# Designing a minibinder against the helical face of GreB

The target is GreB from Myxococcia, a transcription elongation factor that helps stalled RNA polymerase resume work. The site is a mostly helical surface, running from GreB's Phe12 past Glu20 and Leu23 to Arg27 and Asp60. An 85-residue minibinder starts with its first helix laid along it.

Every structure and outcome here is computed, not measured.

Target sequence: MSDRDYISEAGFKKLTGEVEHLLTVERPRVVNQVAAAAAEGDRSENAEYIYGKKRLREIDKRVEFLSKRLDILEVVPQPKNTDRARLLSWVHVEDEDGTSKVFRVVGADETDAKRNWISWKSPVGRSLLGKAVDDEVKIKTPGGAVVYLVVEITNHSLSSPN

Starting binder: SESVEEIIRRKAKVYLYMILYKVEKNIKSFARKLKKKGRLPNIDGIISYLYDLVEKMEVSESIKEEMREEVEKFAEKLYKEIKKQ

Modelled complex:
Amino acid sequence: MSDRDYISEAGFKKLTGEVEHLLTVERPRVVNQVAAAAAEGDRSENAEYIYGKKRLREIDKRVEFLSKRLDILEVVPQPKNTDRARLLSWVHVEDEDGTSKVFRVVGADETDAKRNWISWKSPVGRSLLGKAVDDEVKIKTPGGAVVYLVVEITNHSLSSPN
Amino acid sequence: SESVEEIIRRKAKVYLYMILYKVEKNIKSFARKLKKKGRLPNIDGIISYLYDLVEKMEVSESIKEEMREEVEKFAEKLYKEIKKQ
């Protein structure tokens, strides 16, 4: 099974920028702070030393994680064609009650529940990919089946009505 | 949109930073062990290896020059840190 995933150009810039910041700014700063704390007293009782060492481990863990993600990520451009839902499309749907939602189908590194940015591997994401306006999708959830009608597909964000 | 060259540059830069990070961690740990025995690590050999890595990258000369500058900055930092110890 393929472990490949996808990321927007903006997302890729953000992740590579995070690695650069962690390795060239944040980690050196924390290393210096730990060294200064170590010079001032008993390391076992120095909260700044203990916290700094913890922060270094967190940085190292994050860098290792991002390295593995960047190895399998493919950078994809924002789609120009909106005849069908594609990766990075915004998809406006209506449920059976007539309630509107706007999803964006993204890779795992760009999901955001507050904005309804959902993974292409999720049940909703899988169901929306390849669909056109007027298609219906039926998605099983723990609370039962949900039916969405695709109303609009765009290559730019859709604002919710105020 | 971001050009193919910019994507290649970002990949090369992140790749180099991850190598520099691993080198620095290993050297500092190894240097502490050698200092107890009154020795210093072979920094020149490691820095030579890093420059060779950059020259072997399949990237434009402009990108290689940027990477050489990063290796040079790293080398200066590392020599200063080892001398302090």

Each trial edits the working design, meaning the best so far, and is compared with it. Edits are always to the binder, and target residues are marked as GreB's.

## Along the binder's first helix

Q: Binder Lys11 rests against GreB's Phe12. Is the p.Lys11Glu variant predicted to bind more strongly than the working design?

A: No, far more weakly, and the model cannot place it reliably. Lysine's long hydrocarbon stem can lie against an aromatic ring, whereas the shorter, negatively charged glutamate probably suits that spot poorly. The edit is dropped.

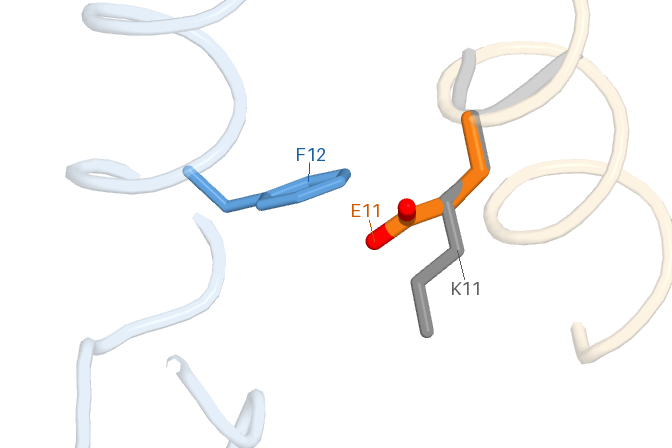
p.Lys11Glu beside GreB's Phe12, with the old side chain in gray, the new one in orange and target residues in blue. Throughout, dashed lines are the polar contacts of just the one model drawn; the text follows the consensus of the predictions, so the two can differ.

Q: Binder Lys25 forms a salt bridge with GreB's Asp60. What is the predicted net effect of p.Lys25Met on binding?

A: No net effect, so Lys25 stays. Methionine gives up the bridge and only grazes GreB's Arg27, while binder Ile7 settles against GreB's Phe12. The bridge appears dispensable.

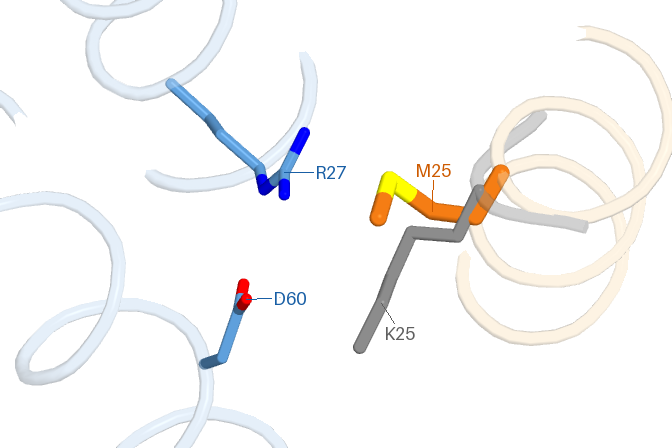
p.Lys25Met with GreB's Arg27 and Asp60.

Q: Binder Tyr17 lies against GreB's Glu20 and Thr24. Is p.Tyr17Asn a predicted gain, loss or neutral change?

A: Neutral, and it is not kept. The small asparagine merely brushes GreB's Leu23, which suggests the ring's contacts contribute little here.

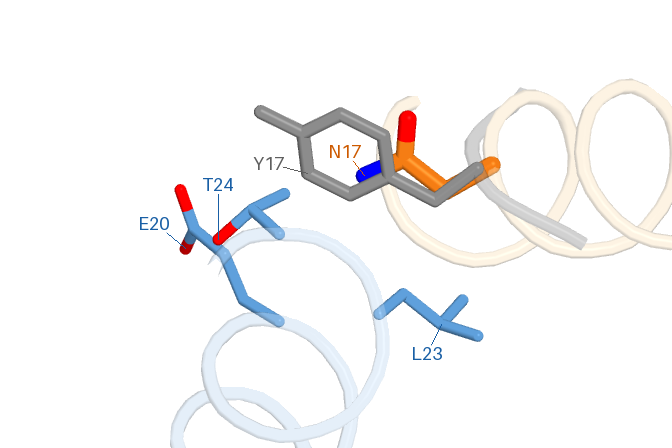
p.Tyr17Asn with GreB's Glu20, Leu23 and Thr24.

Q: Binder Met18 touches GreB's Val19 and Ser67. Binder Tyr21 meets GreB's Leu23 and Arg27 and hydrogen-bonds to its Asp60, while binder Asp52 has no lasting contact. Is p.Met18Tyr + p.Tyr21Trp + p.Asp52Glu neutral for predicted binding?

A: Yes, neutral, and none is kept. Tyr18 hydrogen-bonds to GreB's Glu64 but leaves its Val19. Trp21 retains the hydrogen bond and trades GreB's Arg27 for Val63, while Glu52 stays clear. The exchanges may simply balance.

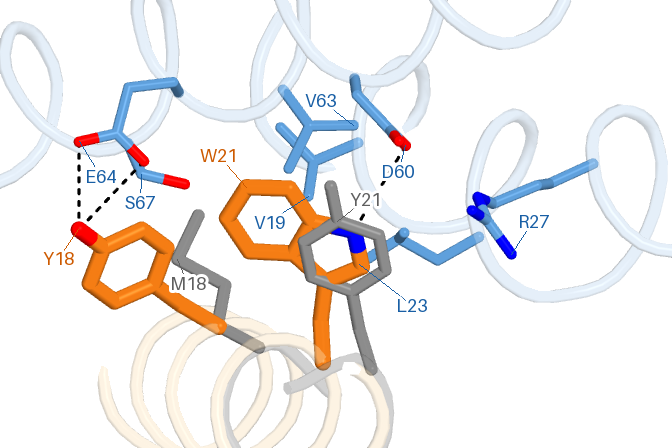
p.Met18Tyr + p.Tyr21Trp among GreB's Val19, Leu23, Asp60, Val63, Glu64 and Ser67.

Q: Binder Arg10 lies against GreB's Phe12 and Lys13, despite sharing the lysine's charge. Is p.Arg10Phe predicted to make a stronger binder?

A: No, a weaker one, with no dependable pose, so Arg10 stays. Removing a like-charge pairing sounds attractive, but a rigid ring probably cannot replace arginine's flexible reach and polar tip.

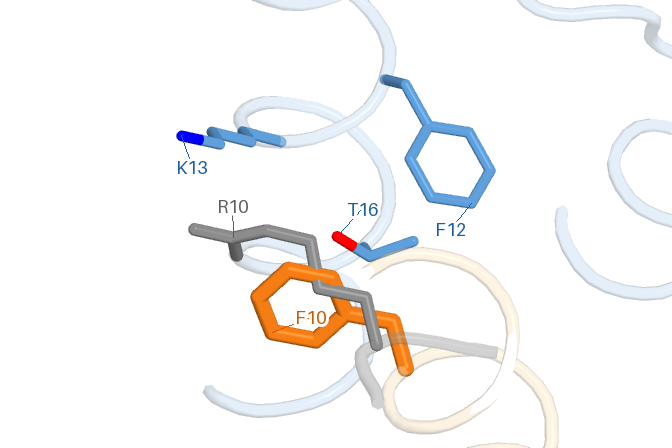
p.Arg10Phe with GreB's Phe12, Lys13 and Thr16.

Q: Binder Tyr21 spans GreB's Leu23, Arg27 and Asp60. Binder Lys25 pairs with that aspartate, and binder Lys77 makes no regular contact. What net effect is predicted for p.Tyr21Lys + p.Lys25Gln + p.Lys77Ser?

A: A large loss in binding, and the set is discarded. The variant's placement is uncertain. Position 25 has already tolerated losing its charge, so suspicion falls on replacing the ring at 21 with a positive charge near GreB's Arg27, though that edit is not isolated.

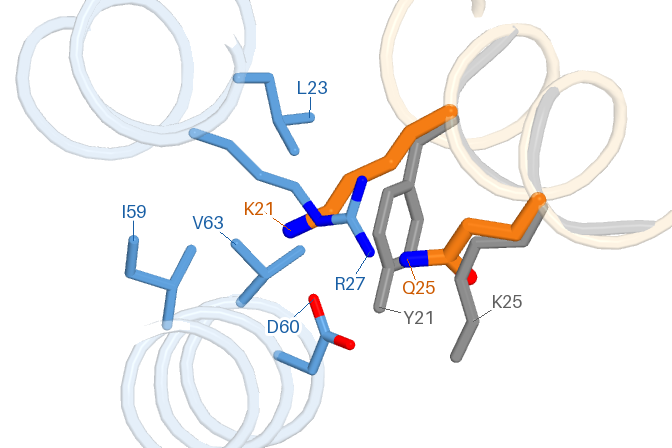
p.Tyr21Lys + p.Lys25Gln with GreB's Leu23, Arg27, Asp60 and Val63.

Q: Binder Lys25 still bridges to GreB's Asp60. Does the prediction make p.Lys25Arg a gain, a loss or neutral?

A: Neutral, so lysine remains. Arginine keeps the bridge but brings its charge close to GreB's Arg27. Together with the methionine result, this suggests a permissive position.

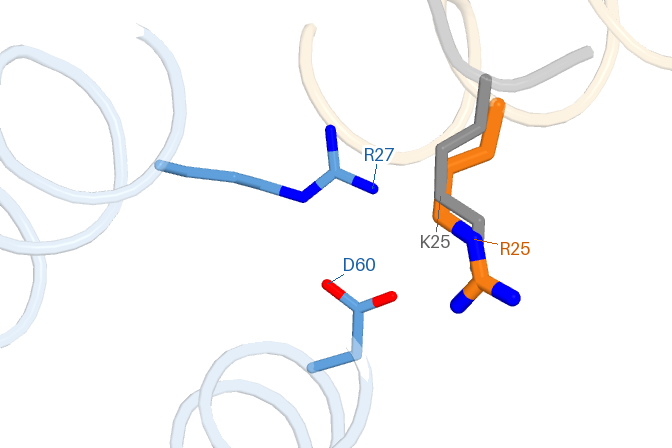
p.Lys25Arg with GreB's Arg27 and Asp60.

Q: Binder Arg10 and Lys11 both touch GreB's Phe12, and binder Lys25 pairs with GreB's Asp60. Is p.Arg10His + p.Lys11Gly + p.Lys25Phe expected to be neutral?

A: No, it is predicted to be strongly detrimental, yields no trustworthy pose and is dropped. Shortening both side chains beside GreB's Phe12 is a plausible cause, and glycine can also loosen a helix, but the three effects cannot be separated.

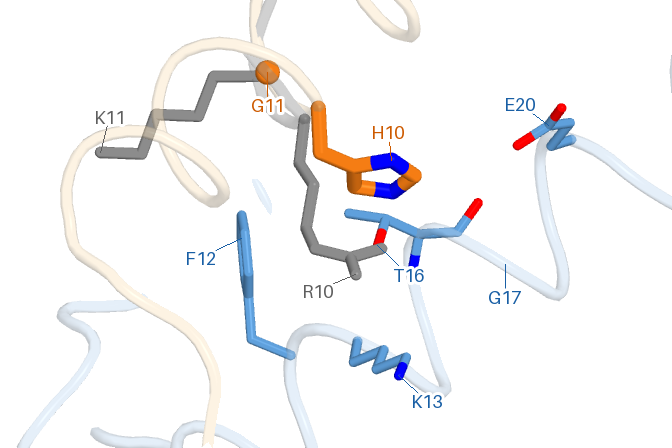
p.Arg10His + p.Lys11Gly with GreB's Phe12, Lys13 and Thr16.

Q: The backbone of binder Glu2 hydrogen-bonds to GreB's Glu9, and binder Tyr21 contacts GreB's Leu23, Arg27 and Asp60. Is p.Glu2Arg + p.Tyr21His predicted to bind more strongly?

A: No, about equally, and neither is kept. Arg2 loses contact, but binder Ser3 takes up a hydrogen bond to GreB's Glu9. His21 still covers GreB's Leu23 and Arg27 without bonding to Asp60, hinting that the ring matters more than that bond.

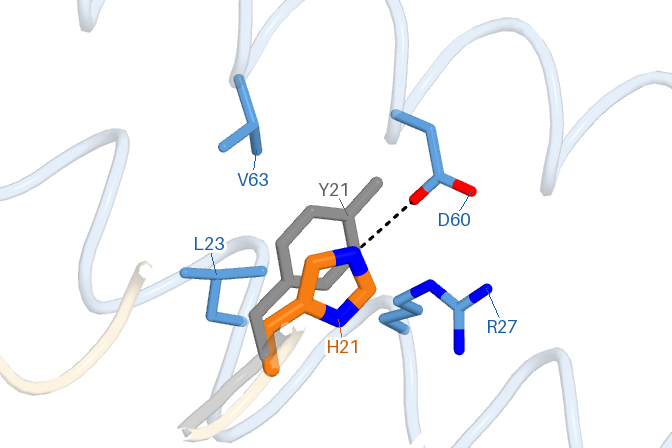
p.Tyr21His with GreB's Leu23, Arg27, Asp60 and Val63.

## The fourth helix and the N-terminal end

Q: Binder Lys77, on the fourth helix, has no steady contact with GreB. What is the predicted net effect of p.Lys77Trp?

A: A large gain in binding, and this becomes the working design. Trp77 makes no steady contact either, so its own contacts do not explain the result. Elsewhere, binder Ile7 meets GreB's Phe12, binder Arg10 hydrogen-bonds to GreB's Thr16 and binder Tyr21 to GreB's Glu64, while binder Met18 leaves GreB's Val19. The first helix may be seated slightly differently.

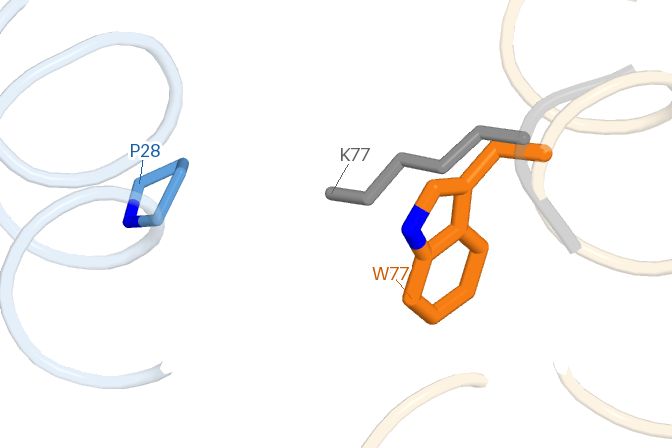
p.Lys77Trp with GreB's Pro28.

Q: Binder Ser1 grazes GreB's Glu9, to which the backbone of binder Glu2 hydrogen-bonds. Binder Lys13 forms a salt bridge with GreB's Glu20. Is p.Ser1Lys + p.Glu2Lys + p.Lys13Asn a predicted gain, loss or neutral change?

A: Neutral, and the set is left behind. None of the new residues holds a contact, so the helix tip and this bridge both look expendable.

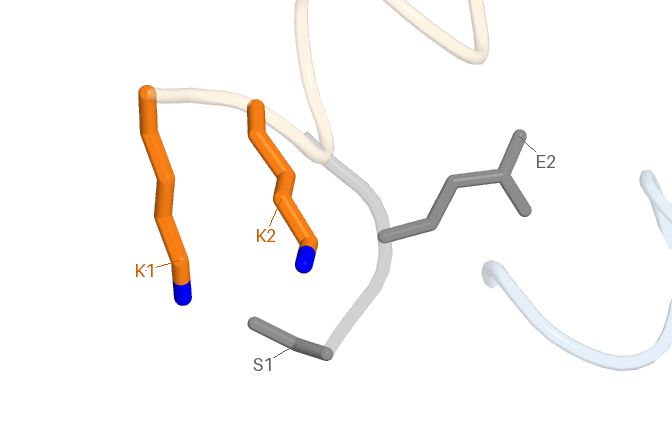
p.Ser1Lys + p.Glu2Lys, with no GreB residue close enough to draw.

Q: Binder Glu2 bonds to GreB's Glu9, binder Arg10 contacts GreB's Phe12, Lys13 and Thr16, and binder Tyr17 lies on GreB's Glu20 and Thr24. Is p.Glu2Ile + p.Arg10Trp + p.Tyr17Phe neutral in the prediction?

A: No, it is heavily detrimental and is discarded. No convincing pose emerges. Positions 2 and 17 have tolerated other changes, so the likeliest cause is another ring at 10, unable to reproduce arginine's fit and its hydrogen bond to GreB's Thr16.

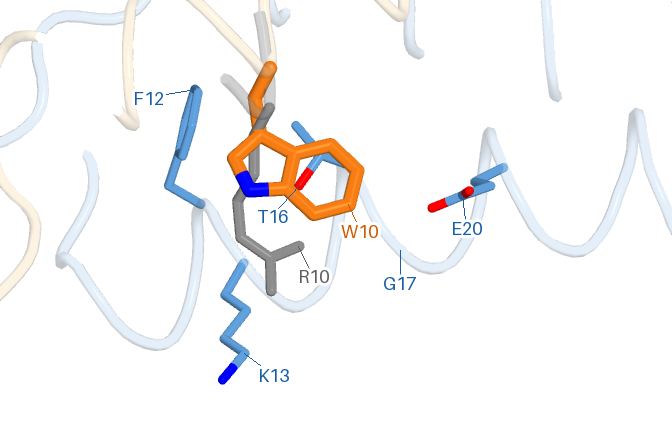
p.Arg10Trp with GreB's Phe12, Lys13, Thr16, Gly17 and Glu20.

## Around GreB's Glu64 and behind the contact face

Q: Binder Met18 now touches GreB's Val63 and Ser67, while binder Ser3 and Leu20 have no regular partners. Is p.Ser3Ala + p.Met18Tyr + p.Leu20Met predicted to bind more strongly?

A: Yes, stronger, and all three are carried forward. Tyr18 keeps methionine's contacts and adds a hydrogen bond to GreB's Glu64, which also pairs with binder Lys22. Binder Arg10 gains a hydrogen bond to the backbone of GreB's Lys13. Ala3 only skims GreB's Glu9, and Met20 stays clear. Tyr18 may help, but it was part of a neutral set earlier and cannot take sole credit.

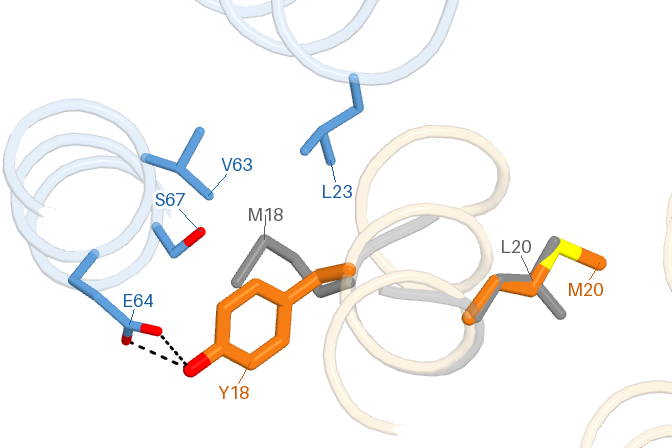
p.Met18Tyr + p.Leu20Met with GreB's Leu23, Val63, Glu64 and Ser67.

Q: Binder Val23, Arg32 and Trp77 all lack steady contacts with GreB. What net effect is predicted for p.Val23Ile + p.Arg32Glu + p.Trp77Lys?

A: No net effect, and the working design stands. The new residues also stay clear. Binder Arg10 loses its bond to GreB's backbone, and binder Glu24 its bridge to GreB's Arg27. Undoing the tryptophan costs nothing evident, so its benefit may depend on context, or the other edits may compensate.

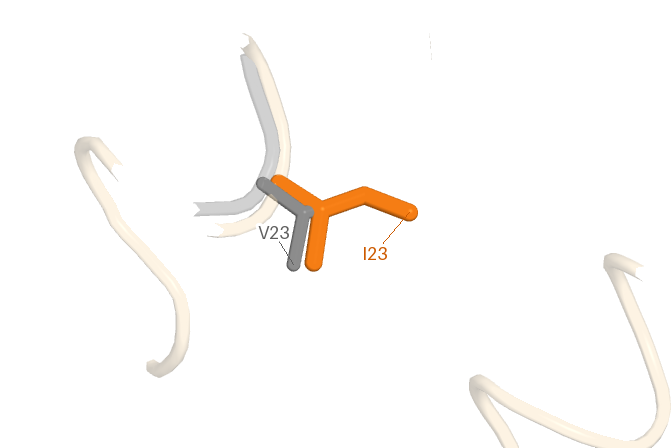
p.Val23Ile, with no GreB residue close enough to draw.

Q: Binder Asn26 sits in the loop after the first helix, with no lasting hold on GreB. Is p.Asn26Asp a predicted gain, loss or neutral change?

A: A loss, so Asn26 stays. Asp26 makes no steady contact either. Binder Arg10 loses its bond to GreB's backbone, but that happened without penalty in the previous trial, so the contacts leave this result unexplained.

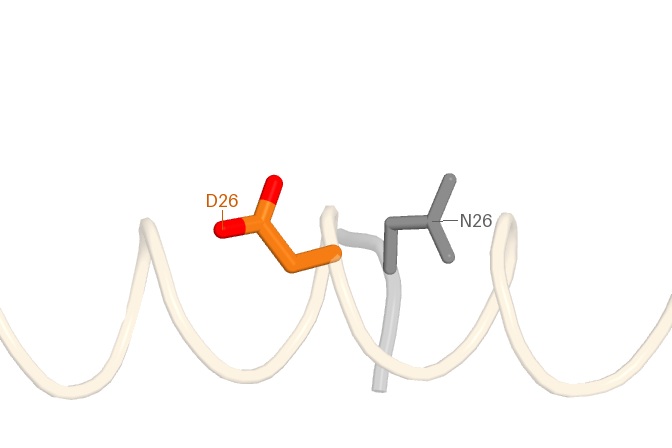
p.Asn26Asp, with no GreB residue close enough to draw.

Q: Binder Tyr18 lies on GreB's Val63 and Ser67 and hydrogen-bonds to its Glu64. Is p.Tyr18Phe neutral for predicted binding?

A: Yes, neutral, and tyrosine remains. Without the hydroxyl, the ring leaves GreB's Glu64 and picks up its Val19 and Leu70. Binder Lys25 replaces Lys22 as the glutamate's partner. Extra hydrophobic contact seems to offset the lost hydrogen bond.

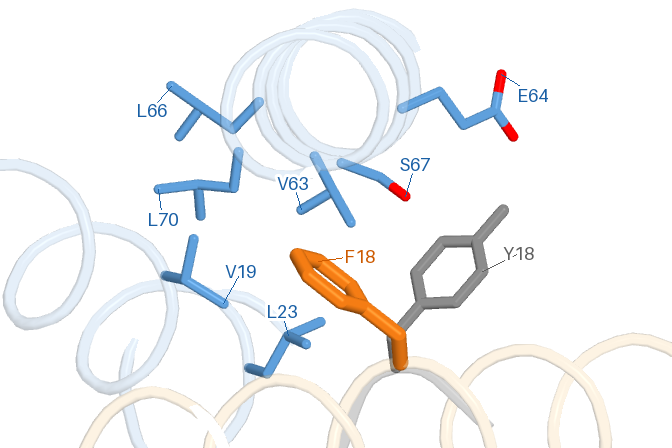
p.Tyr18Phe with GreB's Val19, Val63, Glu64, Ser67 and Leu70.

## The edges of the interface

Q: Binder Glu72 and Glu81, both on the fourth helix, make no consistent contact with GreB. Is p.Glu72Lys + p.Glu81Leu predicted to bind more strongly?

A: Yes, stronger, and both join the working design. Leu81 reaches GreB's Val31 and binder Trp77 now lies on GreB's Pro28, while Lys72 stays clear. Binder Tyr17 gains a hydrogen bond to GreB's Glu20, and binder Tyr21 loses one to GreB's Asp60. A second hydrophobic foothold is a plausible reason, although removing two negative charges could also matter.

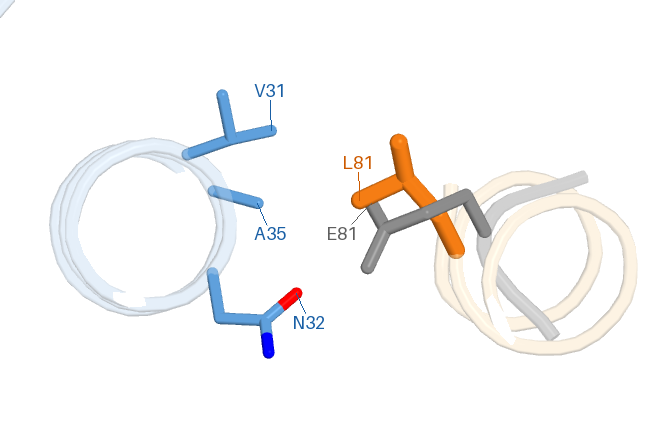
p.Glu81Leu with GreB's Val31, Asn32 and Ala35.

Q: Binder Ile7 nestles against GreB's Phe12 and Val75. What is the predicted net effect of p.Ile7Gly?

A: A large loss in binding, so Ile7 stays. Glycine hardly reaches GreB's Phe12, and binder Arg10 loses its bond to GreB's backbone. The edit probably both empties a hydrophobic contact and loosens the helix.

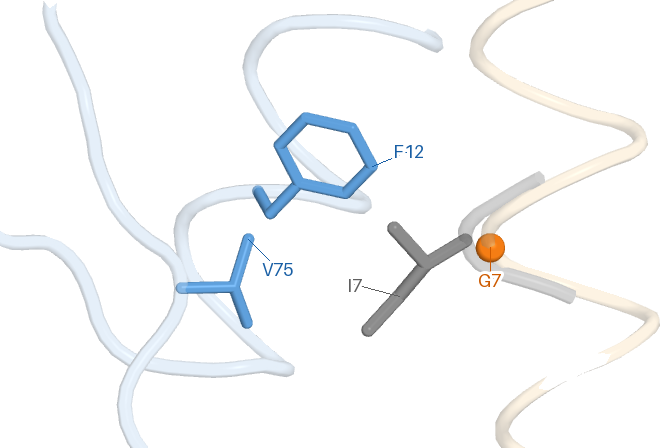
p.Ile7Gly with GreB's Phe12 and Val75.

## The whole interface

The best design overall carries p.Ser3Ala + p.Met18Tyr + p.Leu20Met + p.Glu72Lys + p.Lys77Trp + p.Glu81Leu. It is predicted to bind far better than the start, with a confidently modelled interface.

Final binder: SEAVEEIIRRKAKVYLYYIMYKVEKNIKSFARKLKKKGRLPNIDGIISYLYDLVEKMEVSESIKEEMREEVKKFAEWLYKLIKKQ

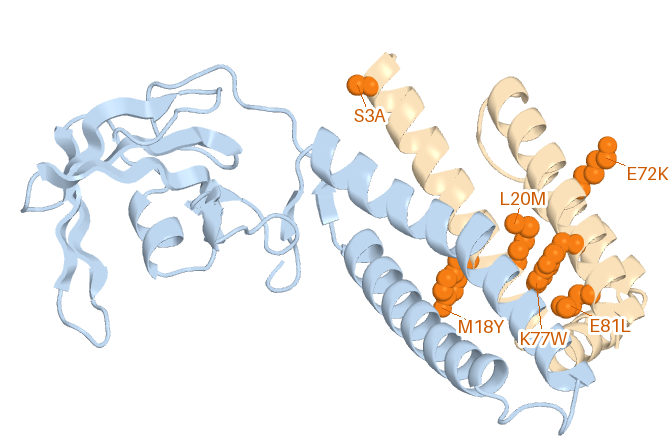
The final complex, with GreB in pale blue, the binder in pale orange and side chains that differ from the start as orange spheres.

Above all, the predictions favor a well-covered GreB Phe12. That means a hydrophobic side chain at binder position 7, arginine at 10 reaching GreB's Thr16, and lysine's long stem at 11. Glycine at 7, a ring at 10 and glutamate at 11 are the changes to avoid.

Farther along, they favor rings at binder positions 18 and 21, over the surface around GreB's Leu23, Val63 and Ser67. Tyrosine and phenylalanine serve equally at 18. Tyrosine, tryptophan and histidine all appear acceptable at 21, while lysine is suspect. The salt bridges from binder positions 13 and 25 look optional, as does the ring at 17, but the loop prefers asparagine to aspartate at 26.

On the fourth helix, the predictions favor hydrophobic side chains at binder positions 77 and 81, facing GreB's Pro28 and Val31, although tryptophan's benefit may depend on context and leucine's is never isolated.